User: The target is an ArnR1-like winged helix-turn-helix domain-containing protein from Archaeoglobus, possibly just one domain of it: MRKSRMEIIFEILKNVEDGIGAKTRLMYASNLDWRNFSRYISFLEEEGFVVCSGDSYKLTEKGKLLLQKMREVAELFSSQAALKI

The starting design is a 92-residue minibinder: DEDEKEFLEALLELLKKLEKEGPNVEEVDEEFNELEKKNFGSEFFKKLLKIFRDMVREAVLLGEKNGKNDSTKTSVKIALEIFEYARDKYFQ

A model of the two together, with the target as the first chain:
Amino acid sequence: MRKSRMEIIFEILKNVEDGIGAKTRLMYASNLDWRNFSRYISFLEEEGFVVCSGDSYKLTEKGKLLLQKMREVAELFSSQAALKI
Amino acid sequence: DEDEKEFLEALLELLKKLEKEGPNVEEVDEEFNELEKKNFGSEFFKKLLKIFRDMVREAVLLGEKNGKNDSTKTSVKIALEIFEYARDKYFQ
């Protein structure tokens, strides 16, 4: 099953939140090749979800909020789906 | 559930509409208020609407602050993609 774009972004943001901010380590932790990783991380940086400080990426306030909202949506849908059993 | 399906489709169509337009915060609130009237007391839909209203409001407010309509569209598109991902993953 292929990961969606949002799932890949979610994993990158979680890894950065966990302190995995160095580019090579982040790419490896996110299970991406260099080309795909470069695309996603550039997008996240351009839209202001992450910043690169020194050699390491960190979440901006915008990035923290996005991650929070993604968690809230996932939990809401997951809980509702469980009620259908 | 057909009512659930109709409501989720209405939210999807609302998000698509807001992505194309450059609404202000008042217009966002009006659209979400209208959709909430169709809620019929569902706590799930109420919470869902609150999350997505907050996301779209922030996108609009940040776009107004920075003067970038393209950034607003991108942020609303991200909200739309989050909705589609969660629906597809947890609902059929």

Where do they meet?

Model: Binder helices 3 and 4 cover a mostly helical site. The target offers hydrophobic M6, F43, F49, L65, M70, V73, L76 and F77, along with charged R5, E7, E47, K62 and K69. All structures and effects here come from computational prediction, with no experiment to confirm them. The best design so far serves as the template for each variant.

User: What does M55→L/Y90→F do?

Model: Binder M55 rests against target K69, and Y90 against target A74, F77 and S78. The pair is predicted to be harmful. L55 keeps K69, while F90 lets go of A74. That small loss may matter, but neither substitution is tested alone.

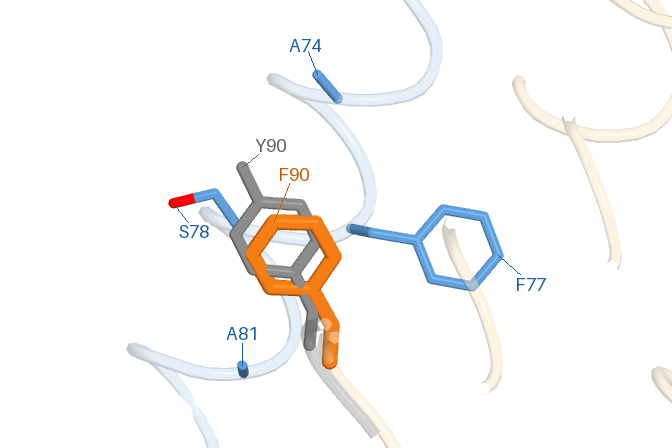
Y90→F near target A74, F77 and S78, with the old side chain gray, the new one orange and target residues blue. Throughout, dashed lines are the polar contacts of just the one model drawn; the description keeps to bonds found in a majority of the models.

User: And F44→L/I51→H/A86→S/F91→I?

Model: On the target, F44 touches L76, F77 and Q80; I51 touches E72 and V73; A86 meets F77; and F91 spans F77, Q80, A81 and K84. Computed binding goes down. The first three positions keep their partners, but I91 has no steady contact and binder D54 loses its salt bridge to target K69. Either loss could contribute.

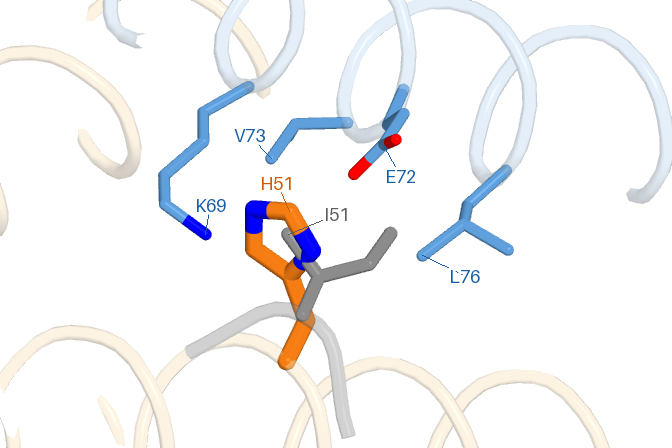
I51→H beside target K69, E72 and V73.

User: How about E58→D/T74→D/F83→L/F91→R?

Model: Binder E58 lies on target L65, T74 on target F43 and E47, and both phenylalanines on target F77. This variant is inferior by the score. L83 still reaches F77, but D58 falls short of L65 and R91 only grazes target K84. D74 also puts a negative charge near E47, which probably repels it.

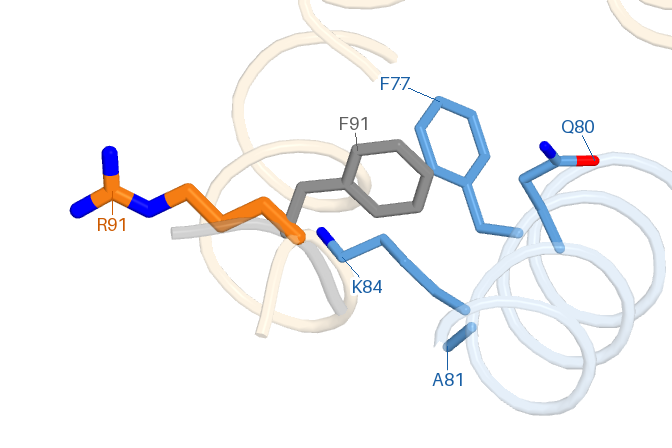
F91→R with target F77, Q80 and K84.

User: What happens with M55→L/G63→D/T74→S?

Model: M55 touches target K69, G63 has no steady partner, and T74 contacts target F43 and E47. Computed binding goes up, and this becomes the template. L55 now covers target L65, L66 and K69, D63 forms a salt bridge with target K62, and S74 hydrogen-bonds to E47. Wider packing and complementary polar groups plausibly share the credit, since L55 also appears in an unfavorable variant.

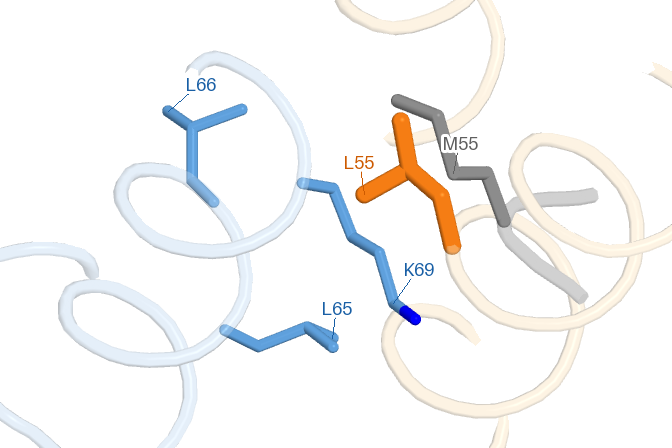
M55→L among target L65, L66 and K69.

User: What about L55→V/K65→R/A86→F?

Model: L55 covers those three target residues, binder K65 pairs with target E61, and A86 touches target F77. The combination is predicted to be very harmful. F86 adds target V73 and A74, but the shorter V55 keeps only K69, and the salt bridges to target E61 and K62 disappear. The losses along helix 3 seem to outweigh the added ring.

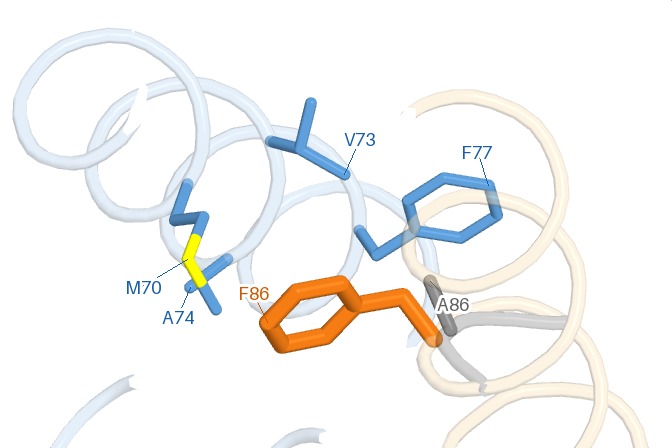
A86→F next to target V73, A74 and F77.

User: How does D63→P/Y85→A/Y90→W fare?

Model: D63 pairs with target K62. Y85 lies over target S4, M6 and E7, hydrogen-bonding to E7, while Y90 touches target F77 and hydrogen-bonds to S78. Computed binding goes down sharply. P63 loses the salt bridge, A85 hardly reaches the target, and W90 meets A74 and F77 without the hydrogen bond. Proline may also distort helix 3.

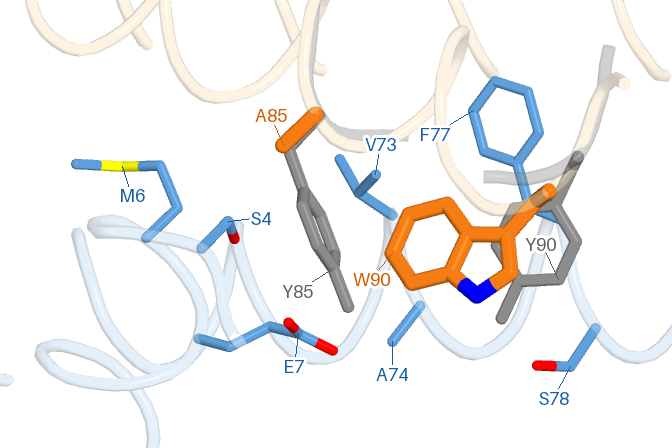
Y90→W and Y85→A with target M6, E7, F77 and S78.

User: And E58→M/Y90→I?

Model: E58 leans on target L65, and Y90 on target F77 and S78. By the score, the result is inferior. M58 keeps L65, and I90 keeps only F77. Isoleucine may replace a broad ring poorly, though the methionine could also be responsible.

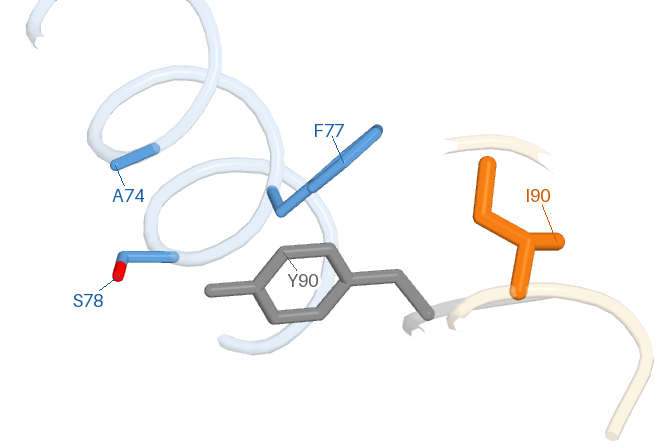
Y90→I near target F77 and S78.

User: What comes of L48→Y/I51→R/Y85→F?

Model: On the target, L48 contacts L76 and F77, I51 contacts K69, E72, V73 and L76, and Y85 covers S4, M6 and E7. The variant is far inferior by the score. No reliable bound arrangement emerges, so there are no new contacts to interpret. Bulk and charge may disrupt the hydrophobic center, but that is conjecture.

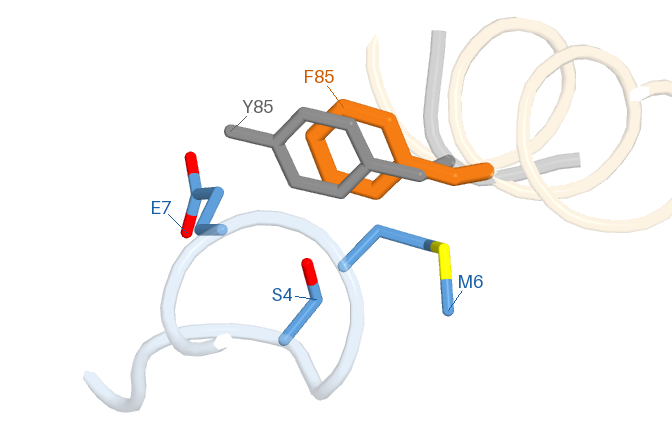
Y85→F with target S4, M6 and E7.

User: What does A59→M/I82→F do?

Model: A59 just brushes target K62 and L65, and I82 sits on target M70 and V73. The pair is predicted to be helpful and is carried into the template. M59 reaches target F49, K62 and L65, while F82 adds target F10 and K69. Both larger hydrophobic side chains appear to fill spare room, though their contributions cannot be separated.

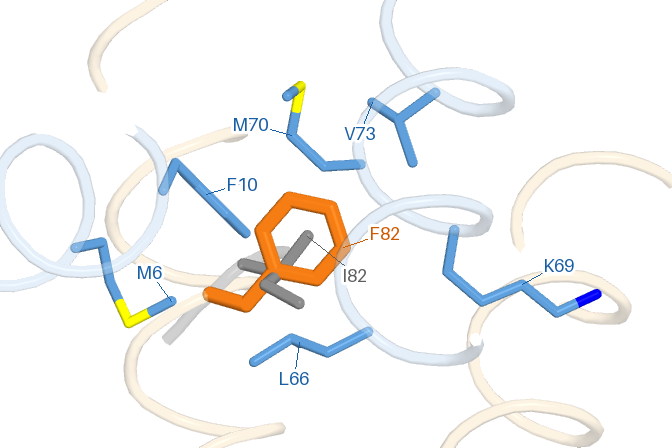
I82→F amid target F10, K69, M70 and V73.

User: How about F44→Y/M59→Q/E81→R/F82→N?

Model: F44 touches target L76, F77 and Q80, M59 and F82 make the contacts just described, and E81 forms a salt bridge with target R5. Computed binding goes down steeply. Y44 keeps its partners, but Q59 loses target F49, N82 makes only glancing contact, and R81 faces the positive R5. Lost packing and charge repulsion probably add up.

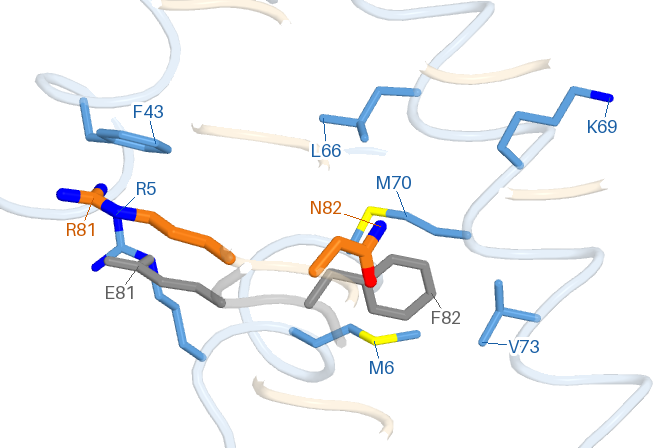
F82→N and E81→R with target R5, M6 and M70.

User: And I51→N/E58→L/Y90→K?

Model: I51 touches target K69, E72 and V73, E58 meets target L65, and Y90 lies on target V73 and F77. These substitutions are predicted to be harmful. L58 keeps L65, but N51 retains only V73, and K90, still on F77, approaches target K84. Reduced coverage and neighboring positive charges are plausible causes.

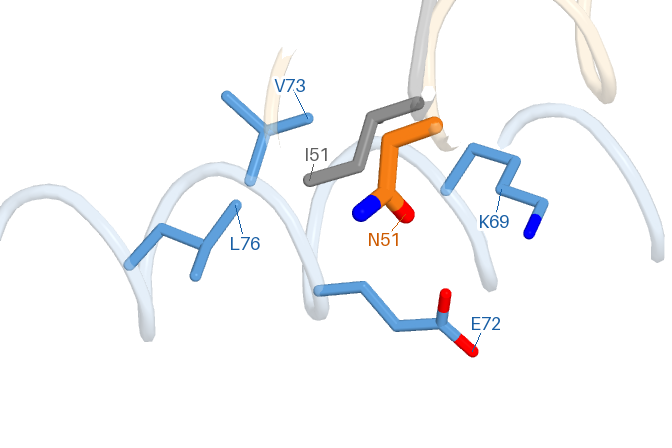
I51→N beside target K69, E72 and V73.

User: What happens with L55→Q/F82→Y?

Model: L55 contacts target L65, L66 and K69, and F82 contacts target F10, K69, M70 and V73. The variant is inferior by the score. Q55 gives up both leucines. Y82 trades F10 and K69 for target M6 and a hydrogen bond to the M70 backbone, which apparently cannot offset the lost packing.

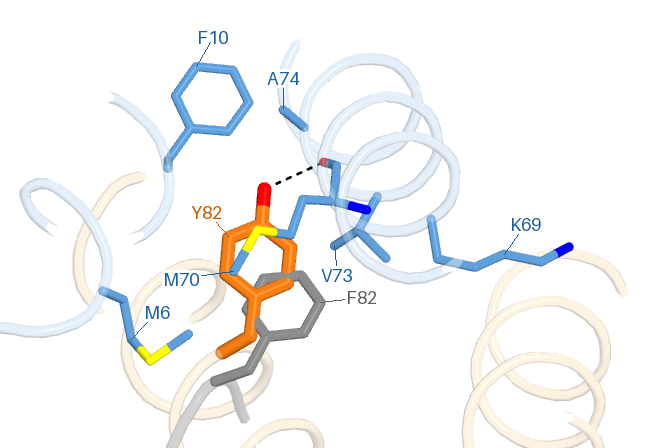
F82→Y near target M6, M70 and V73.

User: What about D63→E/E81→Y/Y85→A/Y90→L?

Model: D63 and E81 pair with target K62 and R5, respectively. Y85 covers target M6, E7 and F10, and Y90 covers target V73 and F77. Computed binding goes down a long way. E63 preserves its salt bridge, but Y81 cannot, A85 keeps only M6, and L90 only F77. The thinner grip of helix 4 is the likely cause.

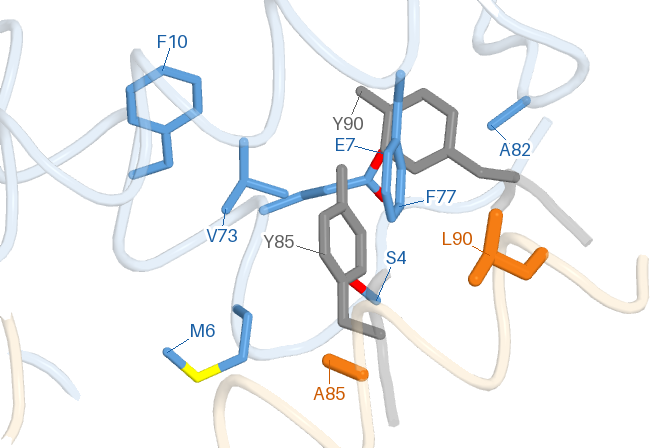
Y85→A and Y90→L with target M6, E7, V73 and F77.

User: How does L8→F/F44→I/L62→I/Y90→F fare?

Model: Binder L8 has no steady target contact here. F44 touches target L76, F77 and Q80, L62 touches target E61 and K62, and Y90 touches target V73 and F77. This variant is superior by the score and takes over as the template. F8 remains without a partner, I44 and I62 keep the same ones, and F90 keeps F77. Binder K65 gains a salt bridge to target E61, but the contacts explain the improvement poorly.

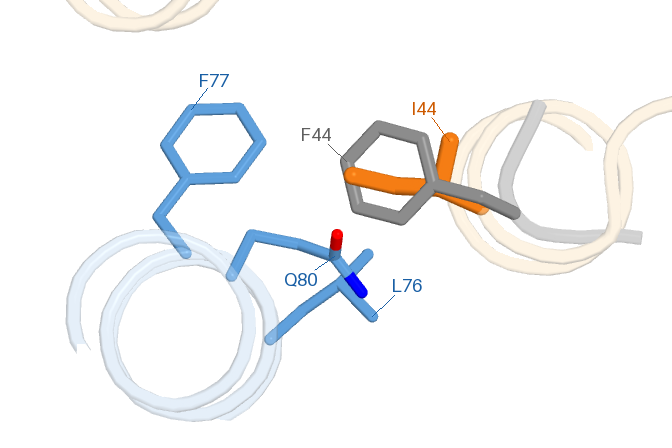
F44→I against target L76, F77 and Q80.

User: And D3→E/K46→Q/R53→Y?

Model: None of these binder residues touches the target steadily. The set is predicted to be harmless, with no real gain, so the template stays. The replacements make no steady contact either, which probably explains the tolerance.

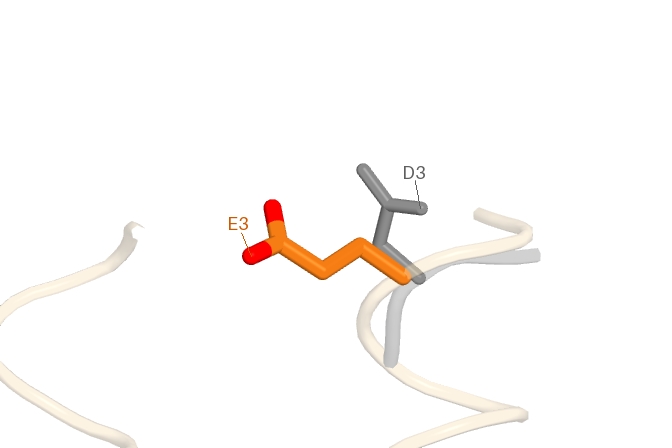
D3→E, with no target residue close enough to draw.

User: What comes of L55→Y/F82→Y/A86→G/Q92→R?

Model: L55 covers target L65, L66 and K69, F82 covers target M6, K69, M70 and V73, A86 meets target F77, and Q92 has no partner. The predicted effect is severely harmful. Y55 loses L65, Y82 exchanges K69 for the M70 backbone hydrogen bond, and R92 stays free. G86 scarcely reaches F77, and binder I44 and K89 lose it too. Glycine may also loosen the helix.

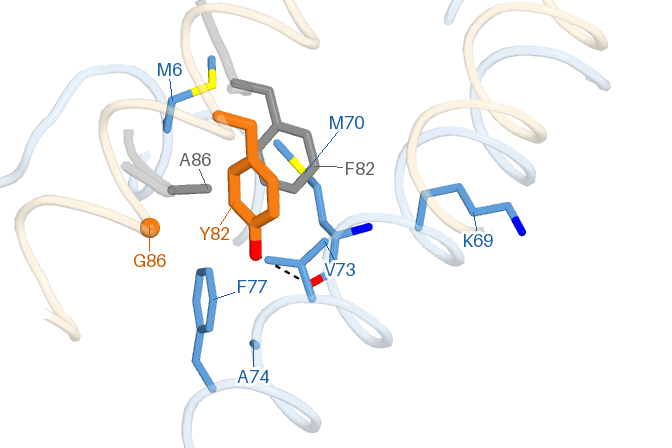
F82→Y and A86→G with target M70, V73 and F77.

User: How about K68→R/S71→L/I78→L?

Model: Binder K68 and S71 lack steady partners, and I78 rests on target F43 and F49. Computed binding is essentially unchanged, and the template is retained. R68 skims target E46, L71 meets target E47, and L78 adds target M6. Extra contacts evidently need not bring a gain.

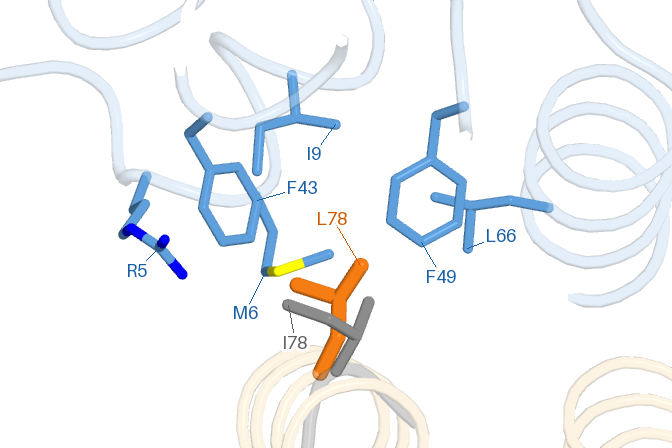
I78→L near target M6, F43 and F49.

User: What does E58→D/S74→E/Q92→L do?

Model: E58 touches target L65, S74 hydrogen-bonds to target E47, and Q92 is free. Computed binding goes down. D58 keeps L65 and L92 finds no partner. E74 lies against target F43 and E47 without the hydrogen bond. As with aspartate there, an acid beside E47 looks unsuitable, although both of those variants also carry D58.

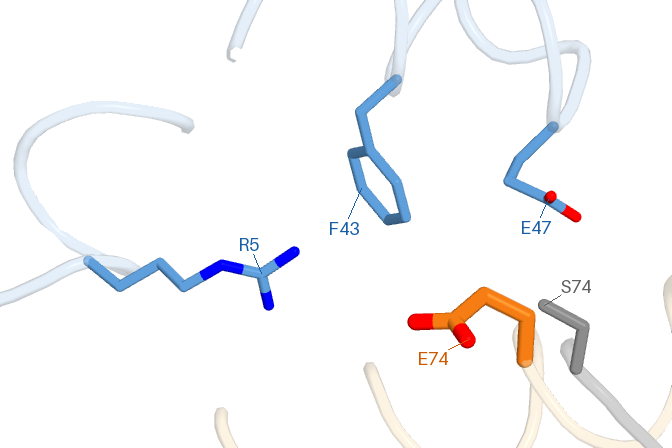
S74→E beside target F43 and E47.

User: And E58→W/I78→L/E81→F?

Model: E58 contacts target L65, I78 contacts target F43 and F49, and E81 pairs with target R5. The variant is markedly inferior by the score. W58 stays on L65, L78 adds target L66, and F81 touches R5 and M6 without a salt bridge. Binder K65 also loses its pairing with target E61. Since L78 is tolerated earlier, suspicion falls on the two replaced glutamates.

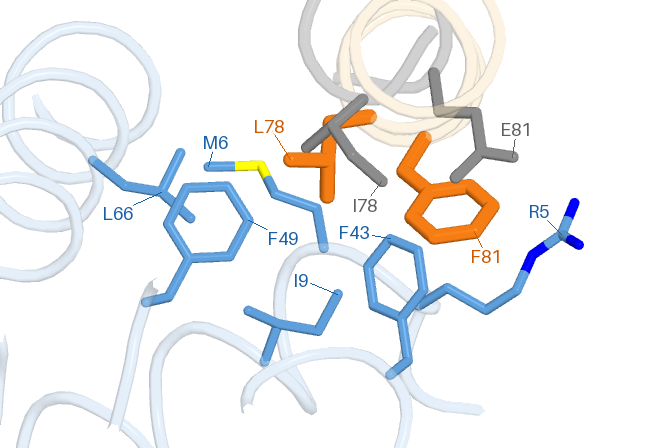
I78→L and E81→F with target R5, M6, F43 and F49.

User: Which design is best overall?

Model: The template carrying L8→F/F44→I/M55→L/A59→M/L62→I/G63→D/T74→S/I82→F/Y90→F is far superior to the start by the score, and its interface is predicted with confidence.

Its sequence is: DEDEKEFFEALLELLKKLEKEGPNVEEVDEEFNELEKKNFGSEIFKKLLKIFRDLVREMVLIDEKNGKNDSTKSSVKIALEFFEYARDKFFQ

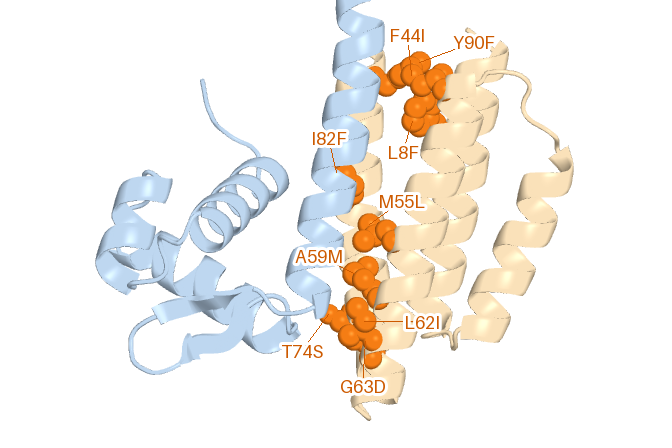
The final complex, with the target pale blue, the binder pale orange and side chains that differ from the start as orange spheres.

User: What does this target want from a binder?

Model: The predictions favor a hydrophobic center bordered by matched polar groups, though the grouped substitutions make each position's role an inference. On binder helix 3, aliphatic side chains at 44, 48 and 51 cover target V73, L76 and F77, while leucine at 55 and methionine at 59 cover target L65, L66 and F49. On helix 4, isoleucine or leucine at 78 suits target F43 and F49, phenylalanine at 82 suits M70 and V73, tyrosine at 85 suits M6 and E7, and an aromatic ring at 90 suits F77.

Around these, the predictions favor binder acids at 54, 63 and 81 facing target K69, K62 and R5, lysines at 65 and 89 facing target E61 and E7, and serine at 74 for target E47. They disfavor like charges near target R5, E47 or K84, polar replacements at binder 51, 55 or 82, removing the ring at 85, and proline at 63 or glycine at 86.